Researcher: The target is an acyl-CoA thioesterase from an Actinomycetota bacterium, and the binder is an antibody Fv, numbered sequentially along each chain.

Target: MYVARVALRWSDMDALGHINNSEYLRYLEQARIEFLADAAAAGVRREAGLLVARHEVDYRKPMPYRREPVEIATWVDKIGTTSFTFGHEVIADEVVHARARTVIVCIDEQSRPTPVPTSLRKHLEGFTR

Starting design: VH: QVQLVQSGAEVKKPGESVKVSCKASGYLYKSFLIHWVRQAPGQGLEWMGWIKLKDGETQYNEKFKGRVTITADKSTSTAYMELSSLRSEDTAVYYCARLMEYEAYWGQGTTVTVSS VL: DIQMTQSPSSLSASVGDRVTITCKASQNINDFLAWYQQKPGKAPKLLISSANELQSGVPSRFSGSGSGTDFTLTISSLQPEDFATYFCQQNDEYPYTFGQGTKVEIK

How does it sit?

Modeller: All structures and binding changes here are computational predictions, not observations. Heavy-chain CDR-H1 lies against target strand residues V3, R5 and E71. The target's acidic loop pair, D93 and E94, meets heavy-chain L33, K52 and R98. CDR-H3 and the light chain engage the target's basic R60, K61 and R99. This design is our first reference.

Researcher: Heavy-chain K52 forms a salt bridge with target D93, while Y102 hydrogen-bonds to target R60 and rests against V96 and R99. Would K52W+Y102W be a step backward?

Modeller: Yes, predicted binding worsens sharply, and the mutant cannot be placed reliably. Lost charge pairing or excess bulk could be responsible.

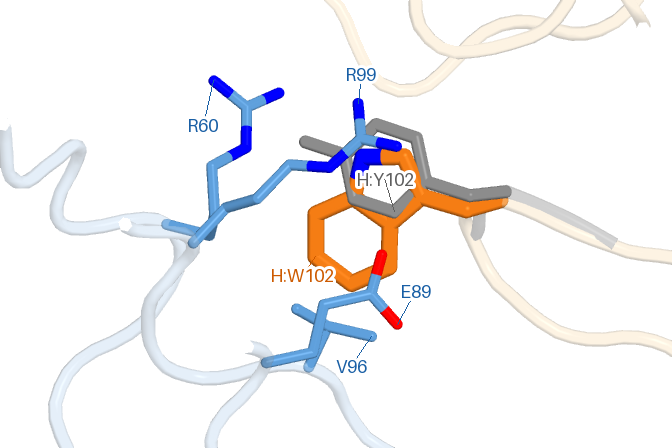
Heavy-chain Y102W, overlaid on the reference pose near target R60, E89, V96 and R99, with the old side chain gray, the new orange and the target blue. Each close-up shows one of several predicted models, with close polar atoms joined by dashes; the discussion ignores those that don't recur across predictions.

Researcher: Heavy-chain E101 pairs with target R60. Does E101F strengthen or weaken the complex?

Modeller: It is predicted to weaken it greatly, leaving no dependable pose. Phenylalanine cannot balance arginine's charge, so that salt bridge probably matters.

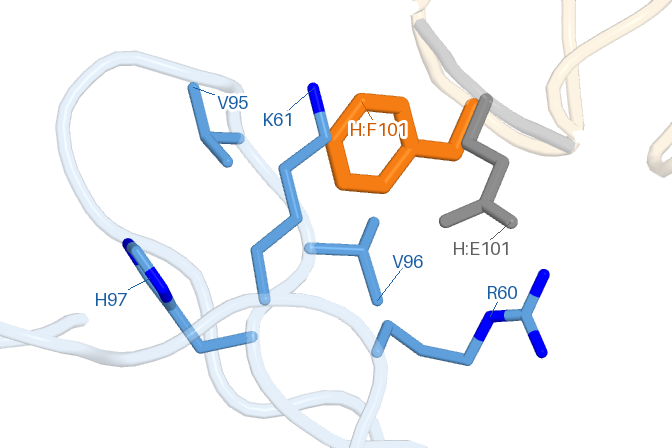
Heavy-chain E101F, overlaid on the reference pose near target R60, K61 and V96.

Researcher: Heavy-chain K30 touches target R5 and bonds to E71 through its backbone, while K54 pairs with target E68. Does K30T+K54S improve binding?

Modeller: No, predicted binding stays about the same. T30 keeps both contacts and adds a hydrogen bond to E71; S54 has no lasting partner. The E68 bridge may be dispensable, or the changes may cancel.

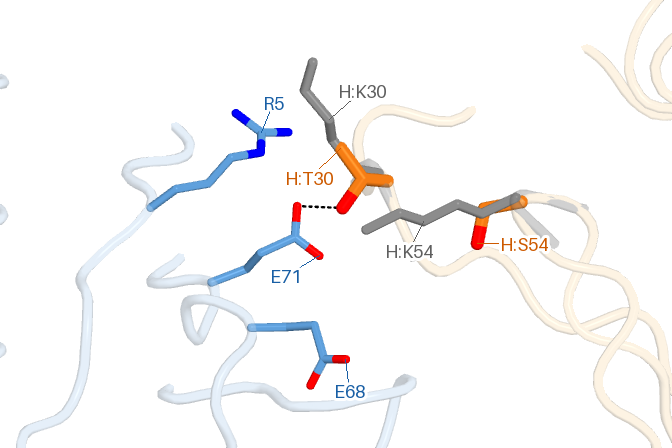
Heavy-chain K30T+K54S beside target R5, E68 and E71.

Researcher: Heavy-chain F32 only grazes target E94. Is F32Y a gain, loss or wash?

Modeller: A predicted wash. Tyrosine sits more fully against E94, but heavy-chain K54 loses its bridge to E68, possibly offsetting that.

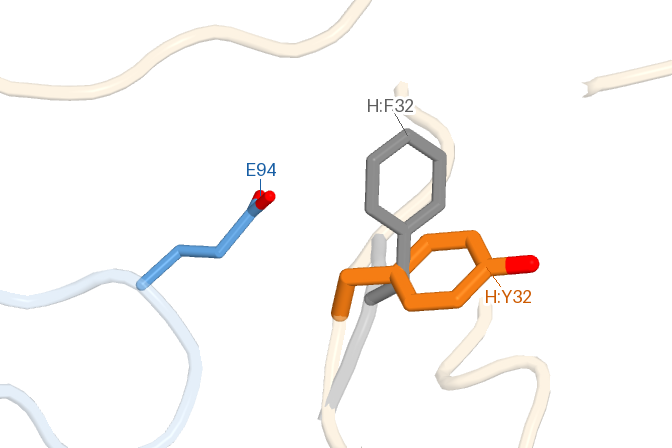
Heavy-chain F32Y beside target E94.

Researcher: Heavy-chain Y29 lies across target V3, E71, A73 and I91. Would Y29V set the binder back?

Modeller: No, it is a predicted step forward and becomes the reference. Valine makes no consistent target contact. Heavy-chain Y27 now reaches V3, while K30 loses R5 and E71, and S31 its bond to D93. The loop seems to resettle, but these contacts don't explain the gain.

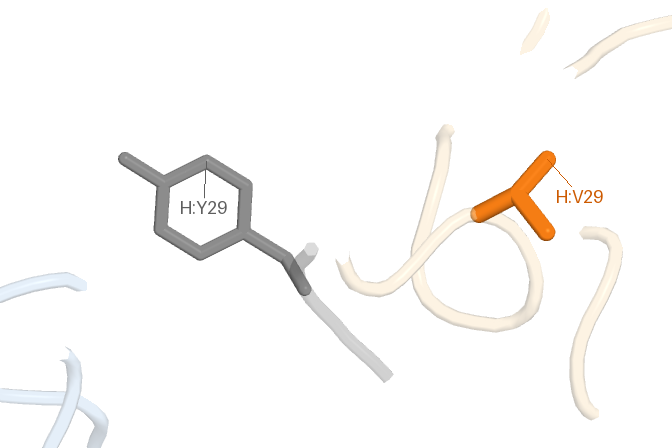
Heavy-chain Y29V, with the old binder overlaid on the new pose.

Researcher: Heavy-chain L33 nestles against target D93 and E94, with a backbone bond to E94, and Y102 still meets R60, V96 and R99. Does L33F+Y102F strengthen or weaken things?

Modeller: Neither, by prediction. F33 preserves leucine's contacts, and F102 trades the R60 hydrogen bond for packing while keeping V96 and R99. The tyrosine hydroxyl looks unnecessary.

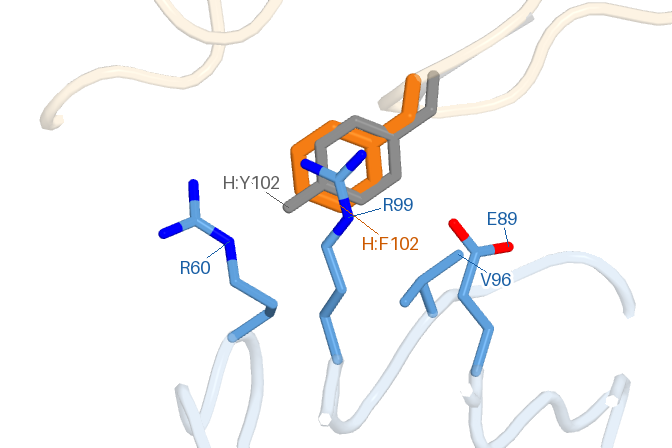
Heavy-chain Y102F among target R60, E89, V96 and R99.

Researcher: In the reference, heavy-chain K54 sits near target R5, another positive charge. Does K54E make it bind better?

Modeller: No, expected binding holds about level. Glutamate removes that pairing but finds no stable partner, and CDR-H1 contacts reshuffle. Position 54 appears peripheral.

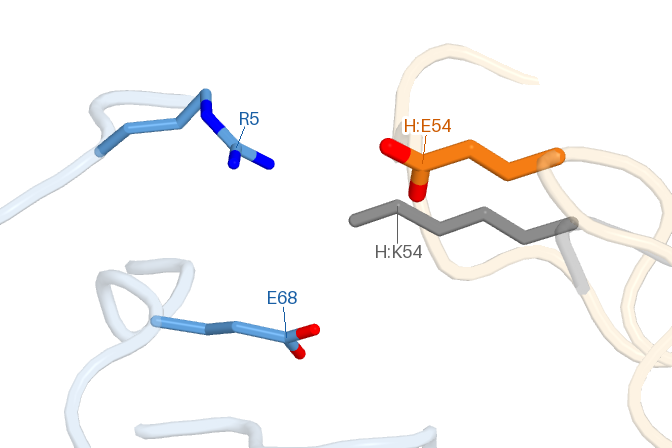
Heavy-chain K54E near target R5 and E68.

Researcher: Heavy-chain S31 brushes target E71 and E94, and R98 packs and forms a salt bridge with E94. Is S31K+R98E a gain, loss or wash?

Modeller: A large predicted loss, with no trustworthy pose. Putting an acid opposite E94 is the likelier culprit, though neither change appears alone.

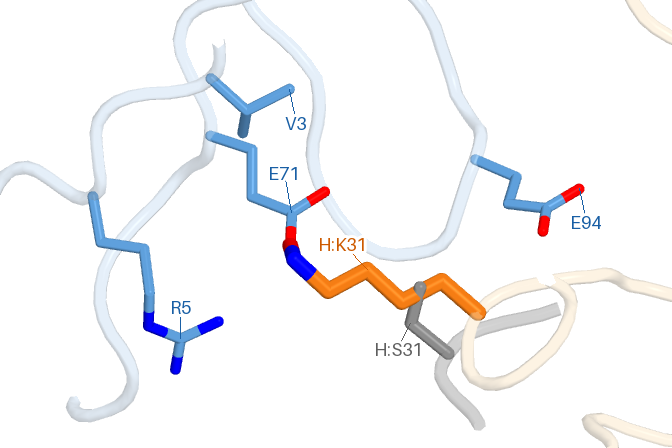
Heavy-chain S31K near target V3, R5, E71 and E94.

Researcher: Would heavy-chain Y102D, replacing the ring beside target R60, V96 and R99, be a step backward?

Modeller: Yes, computed binding worsens greatly. Aspartate loses those contacts and lands near target E89. Despite the surrounding arginines, an acid here probably brings repulsion and too little packing.

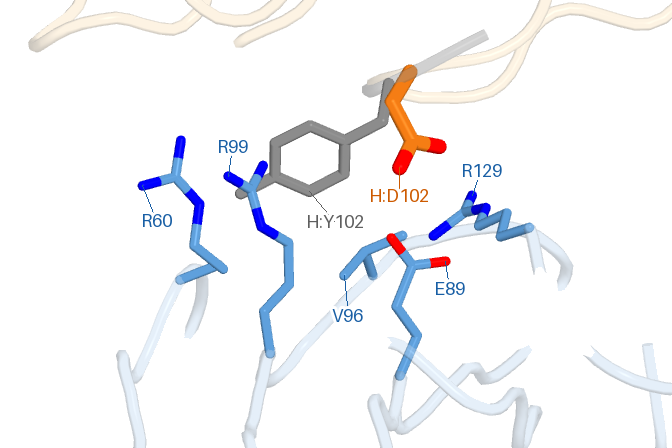
Heavy-chain Y102D among target R60, E89, V96, R99 and R129.

Researcher: Light-chain F32 leans on target R60 and K61, and heavy-chain Y102 also meets R60. Does heavy-chain Y102S+light-chain F32K strengthen or weaken the complex?

Modeller: The prediction weakens it severely and settles on no pose. R60 loses both neighbouring rings, and lysine adds positive charge at a basic patch. Either change could be to blame.

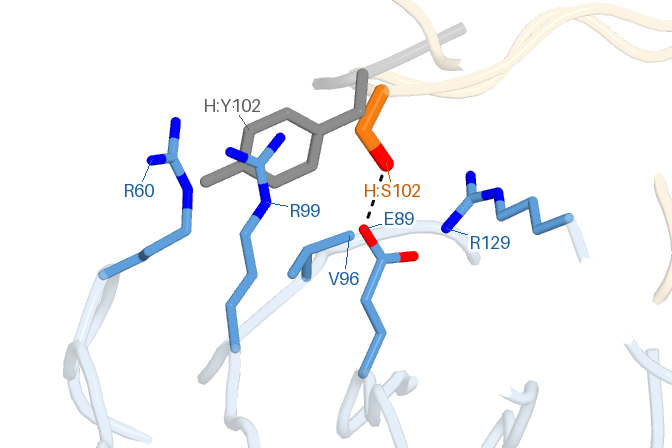
Heavy-chain Y102S among target R60, E89, V96, R99 and R129.

Researcher: Does heavy-chain Y102M, at that same R60, V96 and R99 site, improve binding?

Modeller: No, it is predicted to bind far worse. Methionine holds only R99. Hydrophobicity alone seems insufficient, perhaps because spanning these residues takes a flat ring.

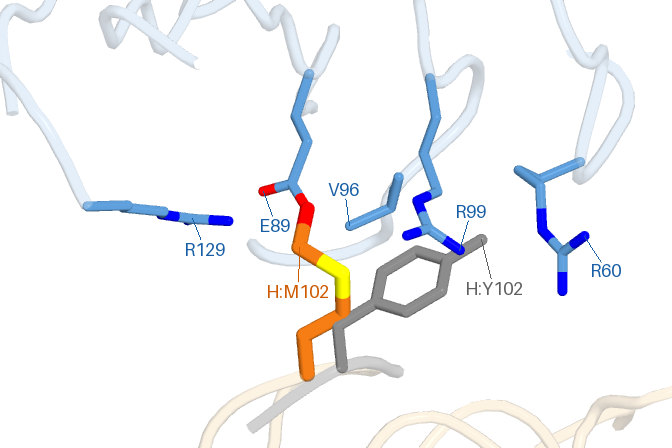
Heavy-chain Y102M among target R60, E89, V96, R99 and R129.

Researcher: Heavy-chain L33 covers target D93 and E94. Is L33A a gain, loss or wash?

Modeller: A large modelled loss. Alanine retains E94, including the backbone bond, but loses D93, and heavy-chain R98 stops packing against E94. Leucine's bulk probably helps seat this loop.

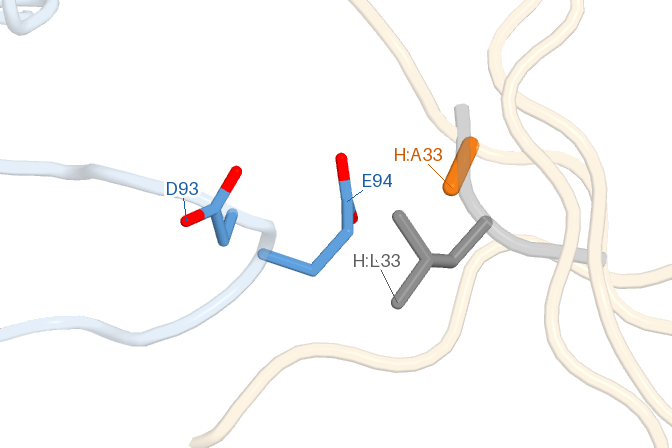
Heavy-chain L33A beside target D93 and E94.

Researcher: Heavy-chain F32 skims target E94, and Y102 spans R60, V96 and R99. Would F32V+Y102R be a step backward?

Modeller: Yes, a long one by prediction. V32 still skims E94. R102 gains a salt bridge to target E89 but approaches the positive R99 and R129. The pose shifts, and heavy-chain L33 and R98 lose their packing on E94. Repulsion plausibly outweighs the new bridge, though V32 may contribute.

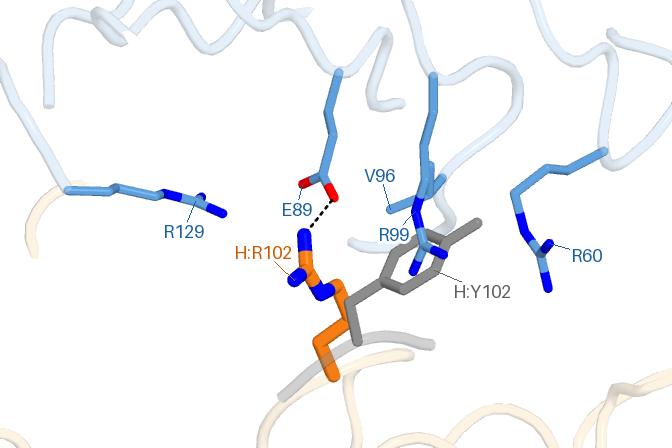
Heavy-chain Y102R among target R60, E89, V96, R99 and R129.

Researcher: Heavy-chain S31 lightly touches target E71 and E94, while L33 holds D93 and E94. Does S31P+L33M strengthen or weaken the complex?

Modeller: It weakens it in the model. Proline only brushes E94, and methionine keeps E94 but loses D93, as alanine does. That lost packing may matter, or proline may constrain the loop.

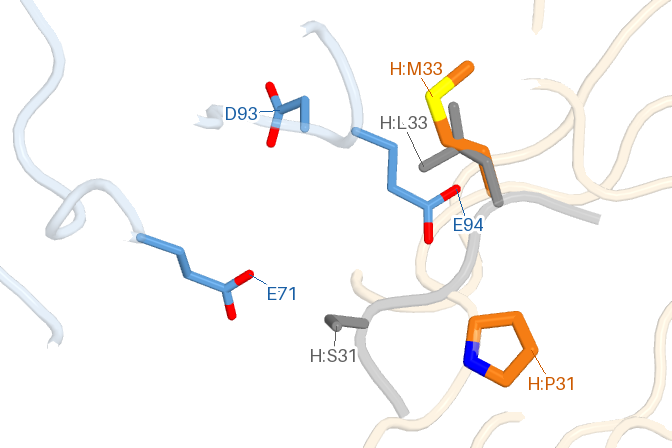
Heavy-chain S31P+L33M beside target E71, D93 and E94.

Researcher: Does heavy-chain F32L+Y102F, changing the ring grazing target E94 and the one against R60, V96 and R99, improve binding?

Modeller: Yes, predicted binding goes up, making this the reference. L32 hardly touches E94, and F102 packs against all three partners. Heavy-chain L28, V29 and K30 gain contacts with target M1, E71 and R5 respectively, while Y27 leaves V3. CDR-H1 may seat better, but neither change can take sole credit.

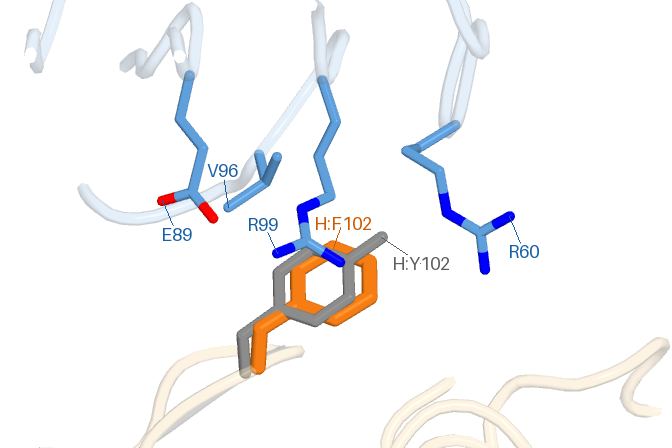
Heavy-chain Y102F among target R60, E89, V96 and R99.

Researcher: Heavy-chain K52 still pairs with target D93. Is K52R a gain, loss or wash?

Modeller: A predicted loss. Arginine keeps the bridge and adds packing on D93, but heavy-chain L28 loses M1 and V3, and V29 loses E71. The larger group may nudge CDR-H1 off the target.

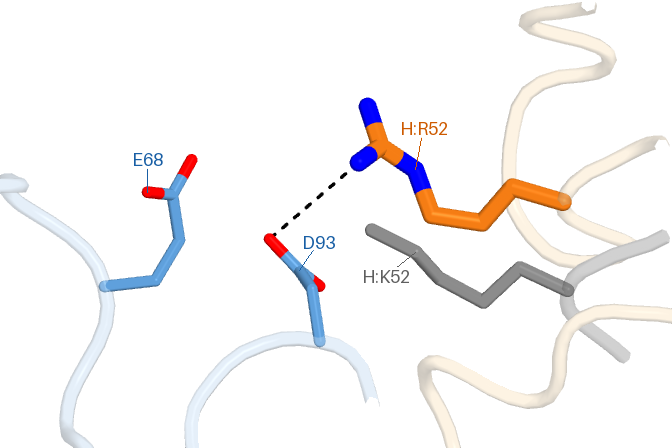
Heavy-chain K52R near target E68 and D93.

Researcher: Which design comes out best, and what does this target want?

Modeller: Heavy-chain Y29V+F32L+Y102F is predicted to bind better than the start, with moderate confidence in its interface.

Final design: VH: QVQLVQSGAEVKKPGESVKVSCKASGYLVKSLLIHWVRQAPGQGLEWMGWIKLKDGETQYNEKFKGRVTITADKSTSTAYMELSSLRSEDTAVYYCARLMEFEAYWGQGTTVTVSS VL: DIQMTQSPSSLSASVGDRVTITCKASQNINDFLAWYQQKPGKAPKLLISSANELQSGVPSRFSGSGSGTDFTLTISSLQPEDFATYFCQQNDEYPYTFGQGTKVEIK

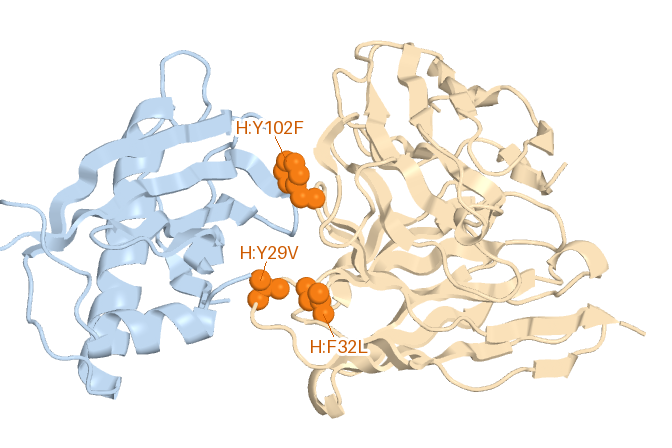
The final complex, with the target pale blue, the binder pale orange and the changed side chains as orange spheres.

Modeller: At the target's basic patch, the predictions favor phenylalanine or tyrosine at heavy-chain 102 and glutamate at 101. Light-chain D31, F32, E53 and D92 also contact this patch, though none is changed alone.

At target D93 and E94, they favor leucine or phenylalanine at heavy-chain 33, lysine over arginine at 52, and probably arginine at 98. Nearer the V3 and E71 strands, they prefer valine to tyrosine at heavy-chain 29, with leucine at 32 supported only alongside F102. Heavy-chain 54 appears tolerant.

They advise against charged or non-aromatic side chains at heavy-chain 102, shrinking 33, and giving up the salt bridges to target R60 and E94.